The starting design was a 74-residue minibinder that laid its third, fourth and fifth helices against the strands and a neighboring helix of its target, bacterial 7,8-dihydroneopterin aldolase. All the structures here were modelled, so take every effect on binding as a prediction rather than a measurement.

Here is the target: MDKIFIRELALRCIIGIYPEERREKQDIVINVEMHVDLRKAGRSDDLNDTVDYKSIKKAILKLVENSGFQLIESLAEKIADIALANEKVQQVVVTIDKPGALRFAKASAVEITRKRS

And here is the starting binder: GSEIRRVLRRVASMSRLEAHRYLAGYTDREVDALVAEFLDLPDAEQDSPGGRRFEQAYQDQILDRYYGEPVLLR

Predicted structure:
């Protein structure tokens, strides 16, 4: 199936369980891979036939700014919900990297896959 | 609130490198506060030339740390 990517969406948020993590924002890097049939949009050149991924990006930024989850898994779940709220999105893969969370590693990360039911 | 609009006006005419250096003069806490204000602005202001430049400078800071080297040299 065809895909739309939001790549390397970078921002800071409150995330984690430690007292310092509850008080100071940390860097995260988010990747969103939406599975969408793009044939109709590619043939019509009509914005109504594709996914408005700019609106999805803006919704994700607002969610993350207002968030304070303990688990990056929980944040990933909410981001997947935003993408799947668009009826054209059949499946989403959400990856969240939390850089510096693990000694001797670039990042701890989760990747979740969610399908439209 | 007026601080974010002043920042957007300042960076609107800056290059990517200039805006990156400008934002580096702020502490992490100051940048976090500016971003909170930015995300509350109307879409038109977020999408303005200054808004796009500010967002780019903020992302560059984070990605510099993520990659361990300046993104602008890529």
């Amino acid at each position: 199936m065809d895909k739309i990517f939001i790549r390397e969406l970078a921002l800071r948020c409150i995330i984690g369980i430690y007292p310092e993590e509850r008080r100071e924002k940390q860097d995260i890097v988010i990747n969103v891979e939406m599975h969408v049939d793009l044939r109709k949009a590619g043939r019509s050149d009509d914005l109504n036939d594709t996914v408005d991924y700019k609106s999805i990006k803006k919704a994700i930024l607002k969610l993350v700014e207002n968030s304070g989850f303990q688990l990056i898994e929980s944040l990933a779940e909410k981001i997947a919900d935003i993408a799947l709220a668009n009826e054209k999105v059949q499946q989403v893969v959400v990856t969240i990297d939390k850089p510096g969370a693990l000694r001797f590693a670039k990042a701890s990360a989760v990747e979740i896959t969610r399908k439209r039911s | 609130g007026s601080e974010i609009r002043r920042v957007l006006r300042r960076v609107a005419s800056m290059s990517r490198l200039e805006a990156h250096r400008y934002l580096a003069g702020y502490t992490d806490r100051e940048v976090d506060a500016l971003v909170a204000e930015f995300l509350d602005l109307p879409d038109a202001e977020q999408d303005s030339p200054g808004g796009r430049r500010f967002e780019q400078a903020y992302q560059d800071q984070i990605l510099d740390r993520y990659y361990g080297e300046p993104v602008l040299l890529r």

Along the target's helix, the binder's Asp40, Asp43, Asp47 and Glu55 paired with a row of lysines. Over on the strands, the binder's Tyr58, Ile62, Leu63 and Tyr66 covered a patch that included the target's Ala10, Arg12 and Val29. A script chose the substitutions, making each set on the best design so far, which I'll call the reference.

The first trial was Asp28→Glu + Val35→Ala + Tyr58→Asn + Arg65→Pro. Asp28 and Tyr58 had leaned on the target's Arg12, Val35 had grazed its Glu65, and Arg65 had paired with its Asp27. Think of this set as a large downgrade to predicted binding. No reliable placement emerged, so there were no new contacts to inspect. Proline may have disrupted the fifth helix, though it was not tested alone.

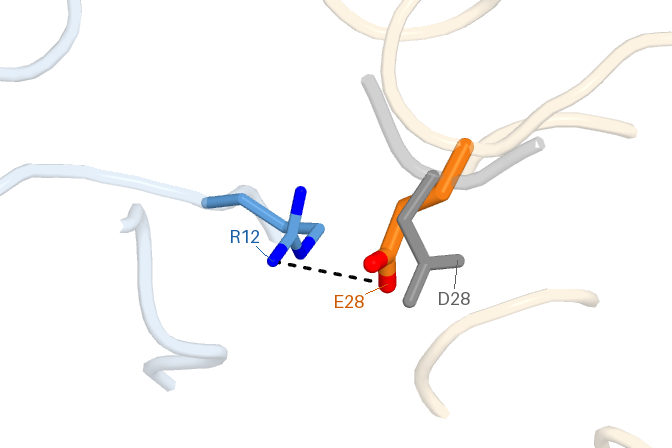
Asp28→Glu beside the target's Arg12, with the old side chain gray, the new one orange and the target's residue blue. Here and below, any dashes link polar atoms that lie close in one sampled model; the discussion ignores those that don't recur across predictions.

The second trial was Ile4→Val + Ser13→Thr + Tyr58→Ala + Tyr67→His. Only the tyrosines had engaged the target, Tyr58 at its Leu11 and Arg12, and Tyr67 at its Glu8. Computed against the reference, the outcome was positive for binding, and this became the new reference. His67 kept a hydrogen bond to Glu8, while Ala58 made no lasting contact. So Tyr58 appeared dispensable, but the contacts did not explain the gain.

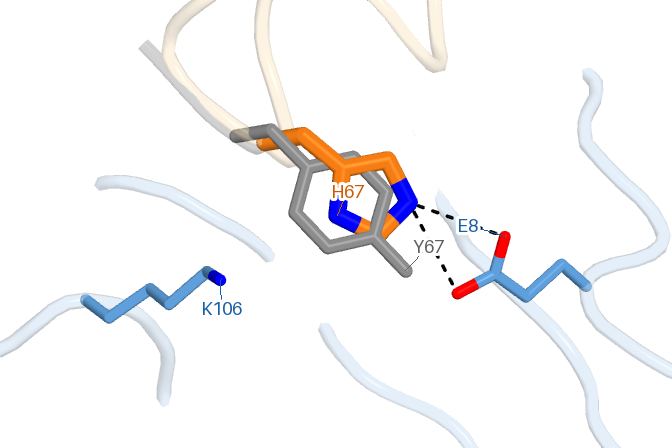
Tyr67→His with the target's Glu8 and Lys106.

Next came Arg52→Glu + Arg53→Met + Gln61→Arg + Val71→Pro, all at positions with no steady hold on the target. Under these substitutions, the interface was predicted to become stronger, and they were carried forward. Glu52 formed a salt bridge with the target's Lys54. Elsewhere, the binder's Asp28 gained one with the target's Arg12, and the binder's Gln59 hydrogen-bonded to the target backbone at Ala10. Less positive charge near the lysines plausibly helped, though the credit belonged to the whole set.

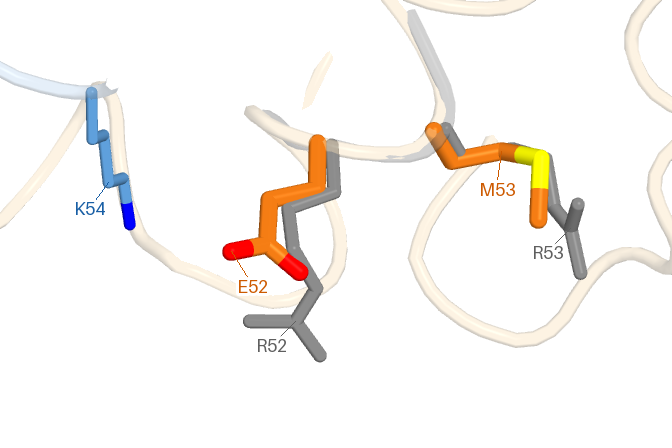
Arg52→Glu + Arg53→Met with the target's Lys54.

The fourth trial was Ala36→Ser + Glu55→Ala + Leu63→Tyr + Tyr66→Arg. Ala36 had brushed the target's Glu65, Glu55 had paired with its Lys57, Leu63 had covered its Ala10 and Val29, and Tyr66 had lain across its Val29, Asp97, Pro99 and Lys106. The prediction: binding deteriorated sharply versus the reference. Ser36 hydrogen-bonded to Glu65 and Arg66 paired with the target's Glu8, but the Lys57 bridge and much of the strand packing vanished. New polar contacts apparently could not replace them.

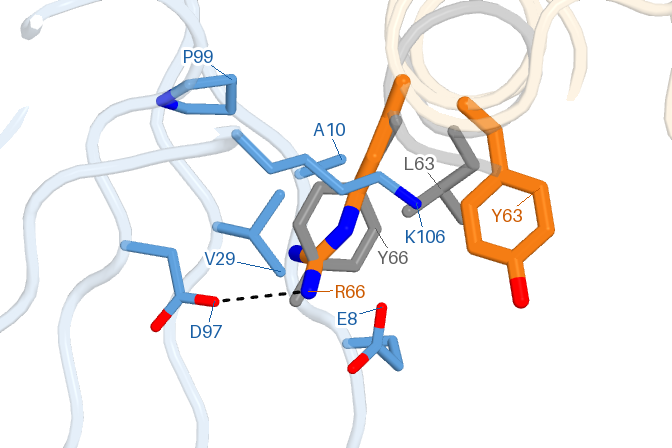
Tyr66→Arg + Leu63→Tyr with the target's Glu8, Ala10, Val29, Asp97, Pro99 and Lys106.

The fifth trial, Arg21→Glu + Glu30→Gln + Asp64→Thr + Leu72→Trp, changed residues that had no persistent target contact. This variant was predicted to bind the target better, and it became the reference. The new side chains made no steady contact either, so the interface offered no explanation.

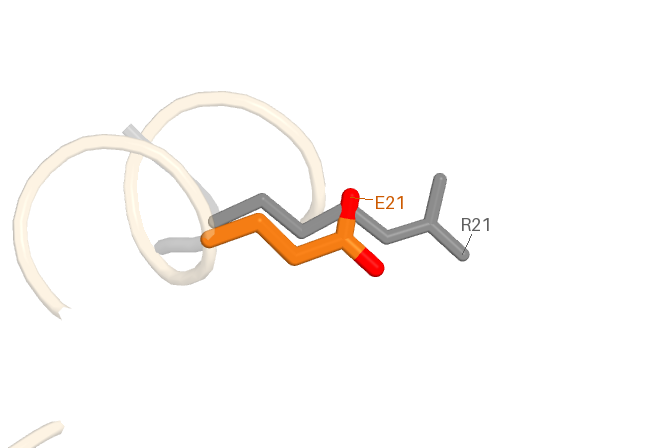
Arg21→Glu, with no target residue near enough to draw.

Then came Arg29→Glu + Asp40→Gly + Gln59→Glu + Ile62→Met. Arg29 and Asp40 had paired with the target's Glu24 and Lys62, Gln59 had held its Ala10 backbone, and Ile62 had nestled against its Ala10, Leu11, Arg12 and Asp27. Think of this combination as a major downgrade to modelled binding. The salt bridges and the backbone bond disappeared, and Met62 kept only Ala10 and Arg12. Glutamate lacks glutamine's hydrogen-bond donor, which probably explained the lost backbone bond.

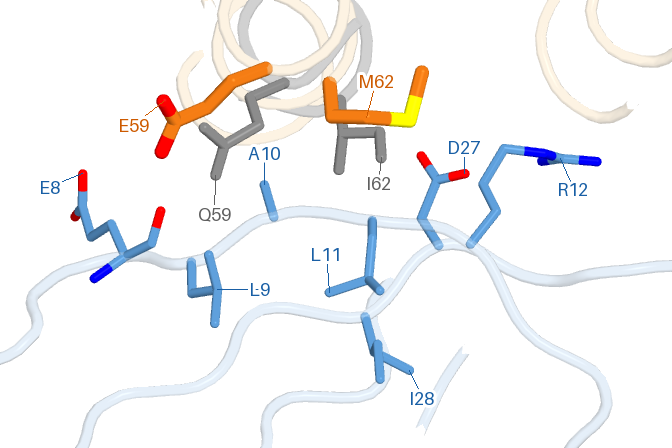
Ile62→Met + Gln59→Glu with target residues including Leu9, Ala10, Leu11, Arg12 and Asp27.

The seventh trial was Asp32→Tyr + Ile62→His + Arg65→Lys + Tyr66→Trp. Asp32 and Arg65 had bridged to the target's Arg12 and Asp27, while Ile62 and Tyr66 had covered its strands. Against the reference, the computed outcome was strongly negative for binding. Trp66 preserved the aromatic packing but lost the hydrogen bond to the target's Asp97. His62 held only the target's Ala10, and the salt bridges to Arg12 and Asp27 dissolved. Unravelling that charged cluster was a likely cost.

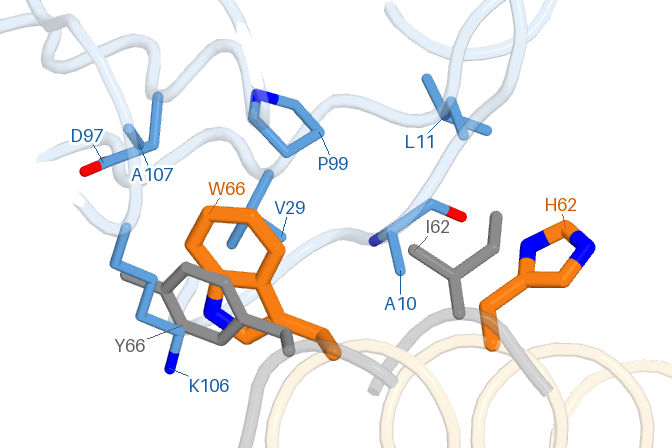
Tyr66→Trp + Ile62→His with target residues including Ala10, Val29, Asp97, Pro99 and Lys106.

The eighth trial was Arg29→Trp + Asp47→Trp + Glu52→Gln + Gln59→Tyr. Arg29 had paired with the target's Glu24, and Asp47 with its Lys54 and Lys58. Glu52 by now only skimmed Lys54, and Gln59 had bonded to the target's Ala10. Under these substitutions, the interface was expected to become much weaker. Trp47 rested on Lys54, Tyr59 met the target's Leu9, and the binder shifted. Bulky rings seemed poor replacements for these charged and polar side chains.

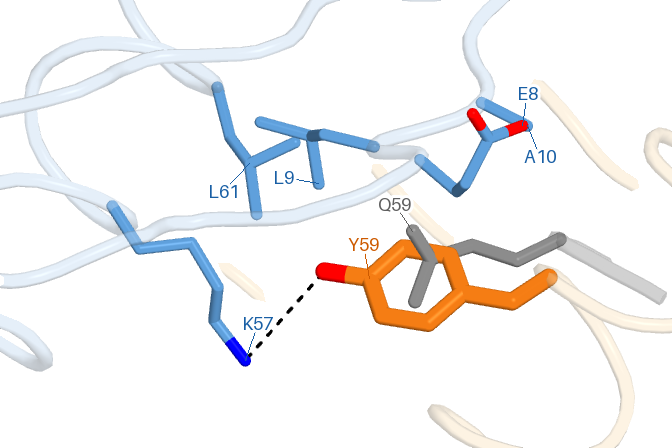
Gln59→Tyr with the target's Glu8, Leu9, Ala10, Lys57 and Leu61.

The ninth trial was Ala36→Arg + Asp47→Asn + Glu52→Arg + Gln59→Arg. Ala36 and Glu52 had made only glancing contacts, whereas Asp47 had held the target's Lys54 and Lys58, and Gln59 its Ala10. The result: predicted binding deteriorated versus the reference. Arg36 paired with the target's Glu65 but approached its Lys25, and Arg59 bonded to its Glu8 backbone. Neutral Asn47 let go of the lysines. A more positive binder probably suited this lysine-rich face less well.

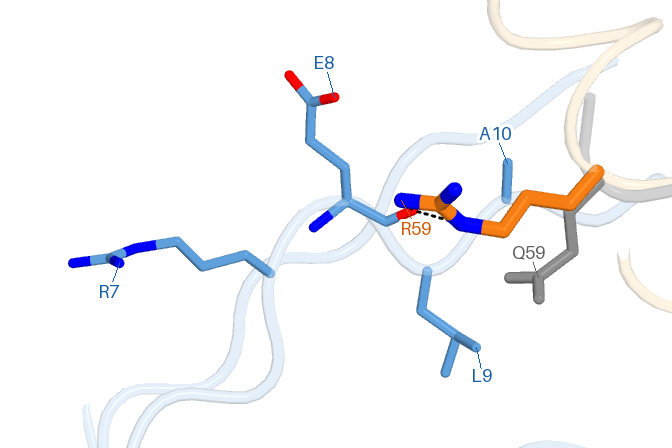
Gln59→Arg with the target's Arg7, Glu8, Leu9 and Ala10.

Next was Val35→Ile + Ala36→Ile + Asp47→Ser + Tyr66→Arg. Val35 and Ala36 had just reached the target's Glu65, Asp47 had bridged its lysines, and Tyr66 had spanned its patch around Pro99. This variant was predicted to bind the target far worse. Ile36 settled against Glu65, and Ser47 managed a hydrogen bond to the target's Lys54. Arg66 paired with the target's Asp97 but left its Pro99 and Lys106. Both trials with Arg66 had now fared badly, suggesting that the ring mattered, although neither isolated it.

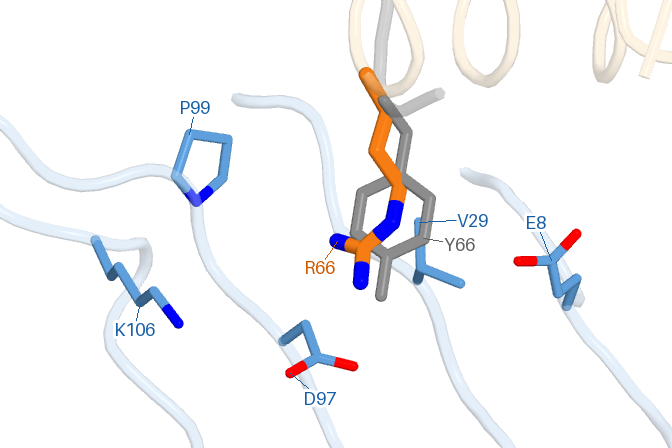
Tyr66→Arg with the target's Glu8, Val29, Asp97, Pro99 and Lys106.

The eleventh trial was Arg29→Glu + Glu55→Asn + Ala57→Phe + His67→Arg. Arg29, Glu55 and His67 had engaged the target's Glu24, Lys57 and Glu8, respectively, while Ala57 had no regular partner. Think of these substitutions as a steep downgrade to expected binding. Arg67 made a salt bridge with Glu8, but those to Glu24 and Lys57 went, as did the backbone bond made by the binder's Gln59. The losses presumably outweighed the new pairing.

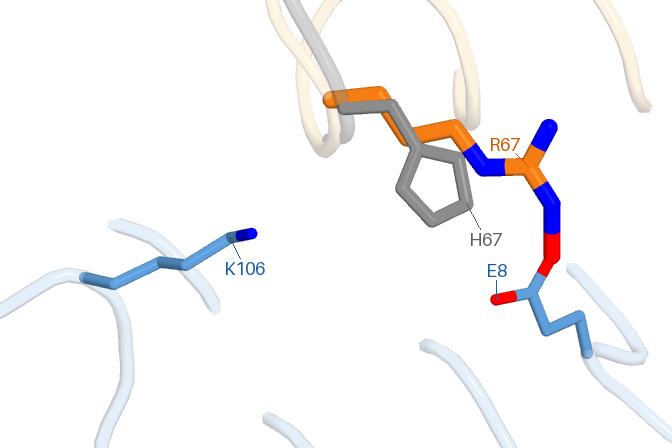
His67→Arg with the target's Glu8 and Lys106.

The twelfth trial was Arg29→Asn + Asp43→Leu + Glu52→Leu + Gln59→His. Arg29 and Asp43 had paired with the target's Glu24 and Lys58, Glu52 had grazed its Lys54, and Gln59 had bonded to its Ala10. Computed against the reference, the outcome was negative for binding. The salt bridges were lost, but His59 kept the backbone bond, Leu43 lay against Lys58, and the binder's Gln46 hydrogen-bonded to that lysine. Those contacts may have limited the damage.

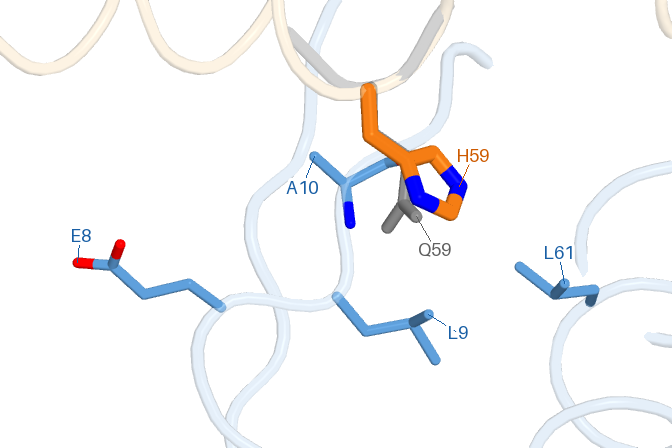
Gln59→His with the target's Glu8, Leu9, Ala10 and Leu61.

Then came Ala36→Ser + Asp40→Tyr + Leu63→Tyr + His67→Lys. Ala36 had skimmed the target's Glu65, Asp40 had paired with its Lys62, Leu63 had covered its Ala10 and Val29, and His67 had bonded to its Glu8. Under this set, the modelled interface became far weaker. Ser36, Tyr40 and Lys67 found polar partners in the target's Glu65, Asn66 and Glu8, but the Lys62 bridge was gone. Tyr63 again left Ala10 and Val29, perhaps being too large for leucine's place.

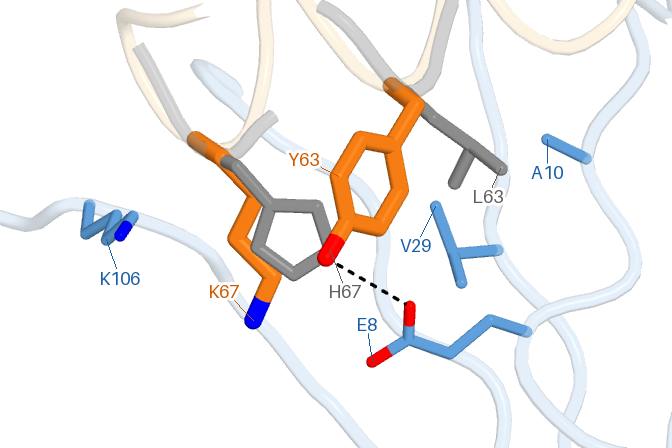
Leu63→Tyr + His67→Lys with the target's Glu8, Ala10, Val29 and Lys106.

The fourteenth trial was Arg29→Ile + Glu55→Gln + Gln59→Glu + Leu63→Met. Arg29 and Glu55 had bridged to the target's Glu24 and Lys57, while Gln59 and Leu63 had met at its Ala10. The prediction: binding deteriorated greatly versus the reference. Met63 retained leucine's contacts, so the likelier causes were the missing salt bridges and Glu59's repeated failure to bond to the target backbone.

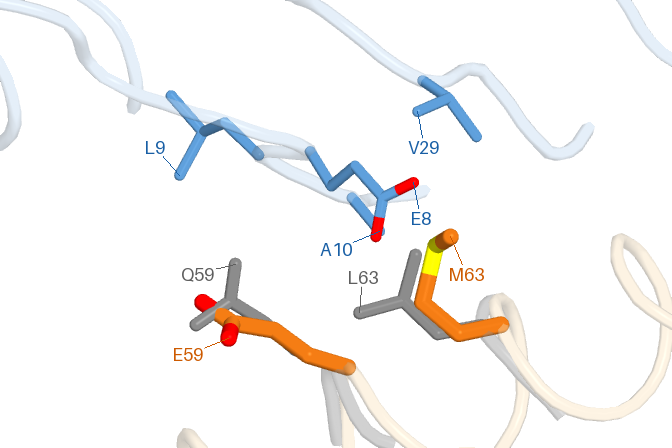
Leu63→Met + Gln59→Glu with the target's Glu8, Leu9, Ala10 and Val29.

The fifteenth trial was Thr27→Pro + Leu39→Glu + His67→Tyr + Leu73→Arg. Leu39 had rested on the target's Leu61 and Glu65, His67 had bonded to its Glu8, and the two loop residues had no steady partners. This variant was computed to bind the target much worse. Tyr67 still held Glu8, but Glu39 lost Leu61, and the binder's Asp40 lost the target's Lys62. Placing an acid against Glu65, where leucine had supplied nonpolar packing, was plausibly costly.

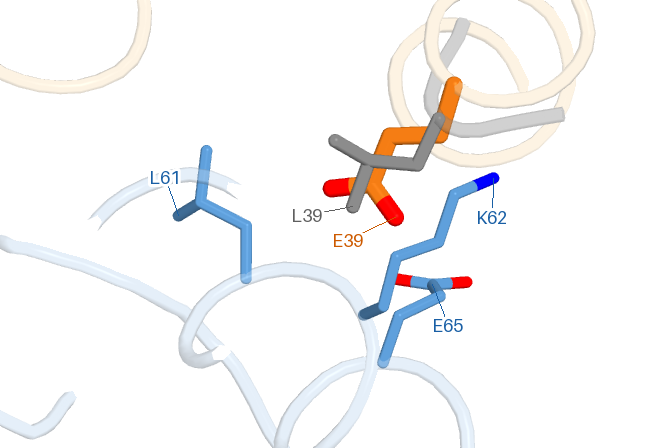
Leu39→Glu with the target's Leu61, Lys62 and Glu65.

The sixteenth trial was Asp28→Trp + Ala36→Asn + Gln59→Leu + His67→Arg. Asp28 had paired with the target's Arg12, Ala36 had brushed its Glu65, and Gln59 and His67 had bonded to its Ala10 and Glu8. Think of this one as a large downgrade to predicted binding. Asn36 hydrogen-bonded to Glu65, and Arg67 paired with Glu8. Trp28 and Leu59 still touched their partners, but without the salt bridge or backbone bond, suggesting that packing alone was not enough there.

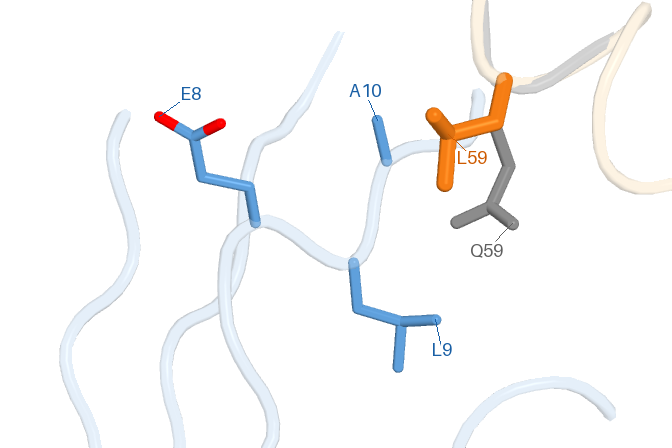
Gln59→Leu with the target's Glu8, Leu9 and Ala10.

The best design overall was therefore the one from the fifth trial, carrying the substitutions of the second, third and fifth. It was predicted to bind far better than the start, with a confidently modelled interface.

Here is its sequence: GSEVRRVLRRVATMSRLEAHEYLAGYTDRQVDALVAEFLDLPDAEQDSPGGEMFEQAAQDRILTRYHGEPPWLR

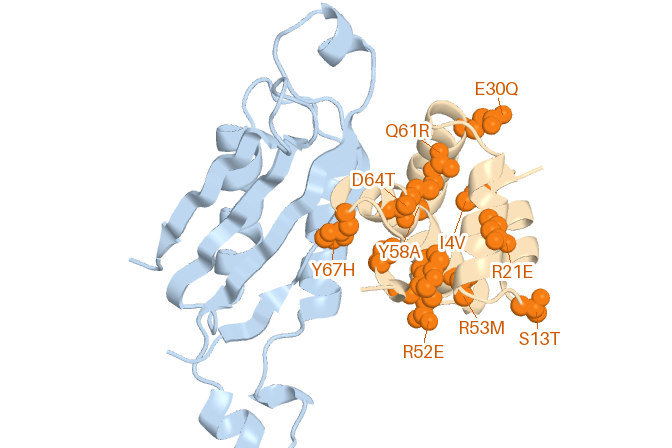
The final complex, with the target pale blue, the binder pale orange and the side chains that differ from the start as orange spheres.

So what did this target want? Substitutions always came in groups, and some gains had no visible cause at the interface, so the lessons for single positions are inferences. Over the target's strands, the predictions favored aliphatic side chains at binder positions 62 and 63, tyrosine at 66, and a hydrogen-bond donor such as glutamine at 59 for the target's Ala10 backbone. Histidine served at 67, and 58 needed no ring.

Along the target's helix, they favored the binder's nonpolar Leu39, with acids at 40, 43, 47 and 55 facing the lysines. They also favored the binder's Asp28 and Asp32 around the target's Arg12, and the binder's Arg29 and Arg65 opposite the target's Glu24 and Asp27. What they argued against was proline within the fifth helix, tyrosine at 63, arginine at 66, an acid at 39 or 59, and trading established salt bridges for bulk or for new contacts with the target's Glu8 and Glu65.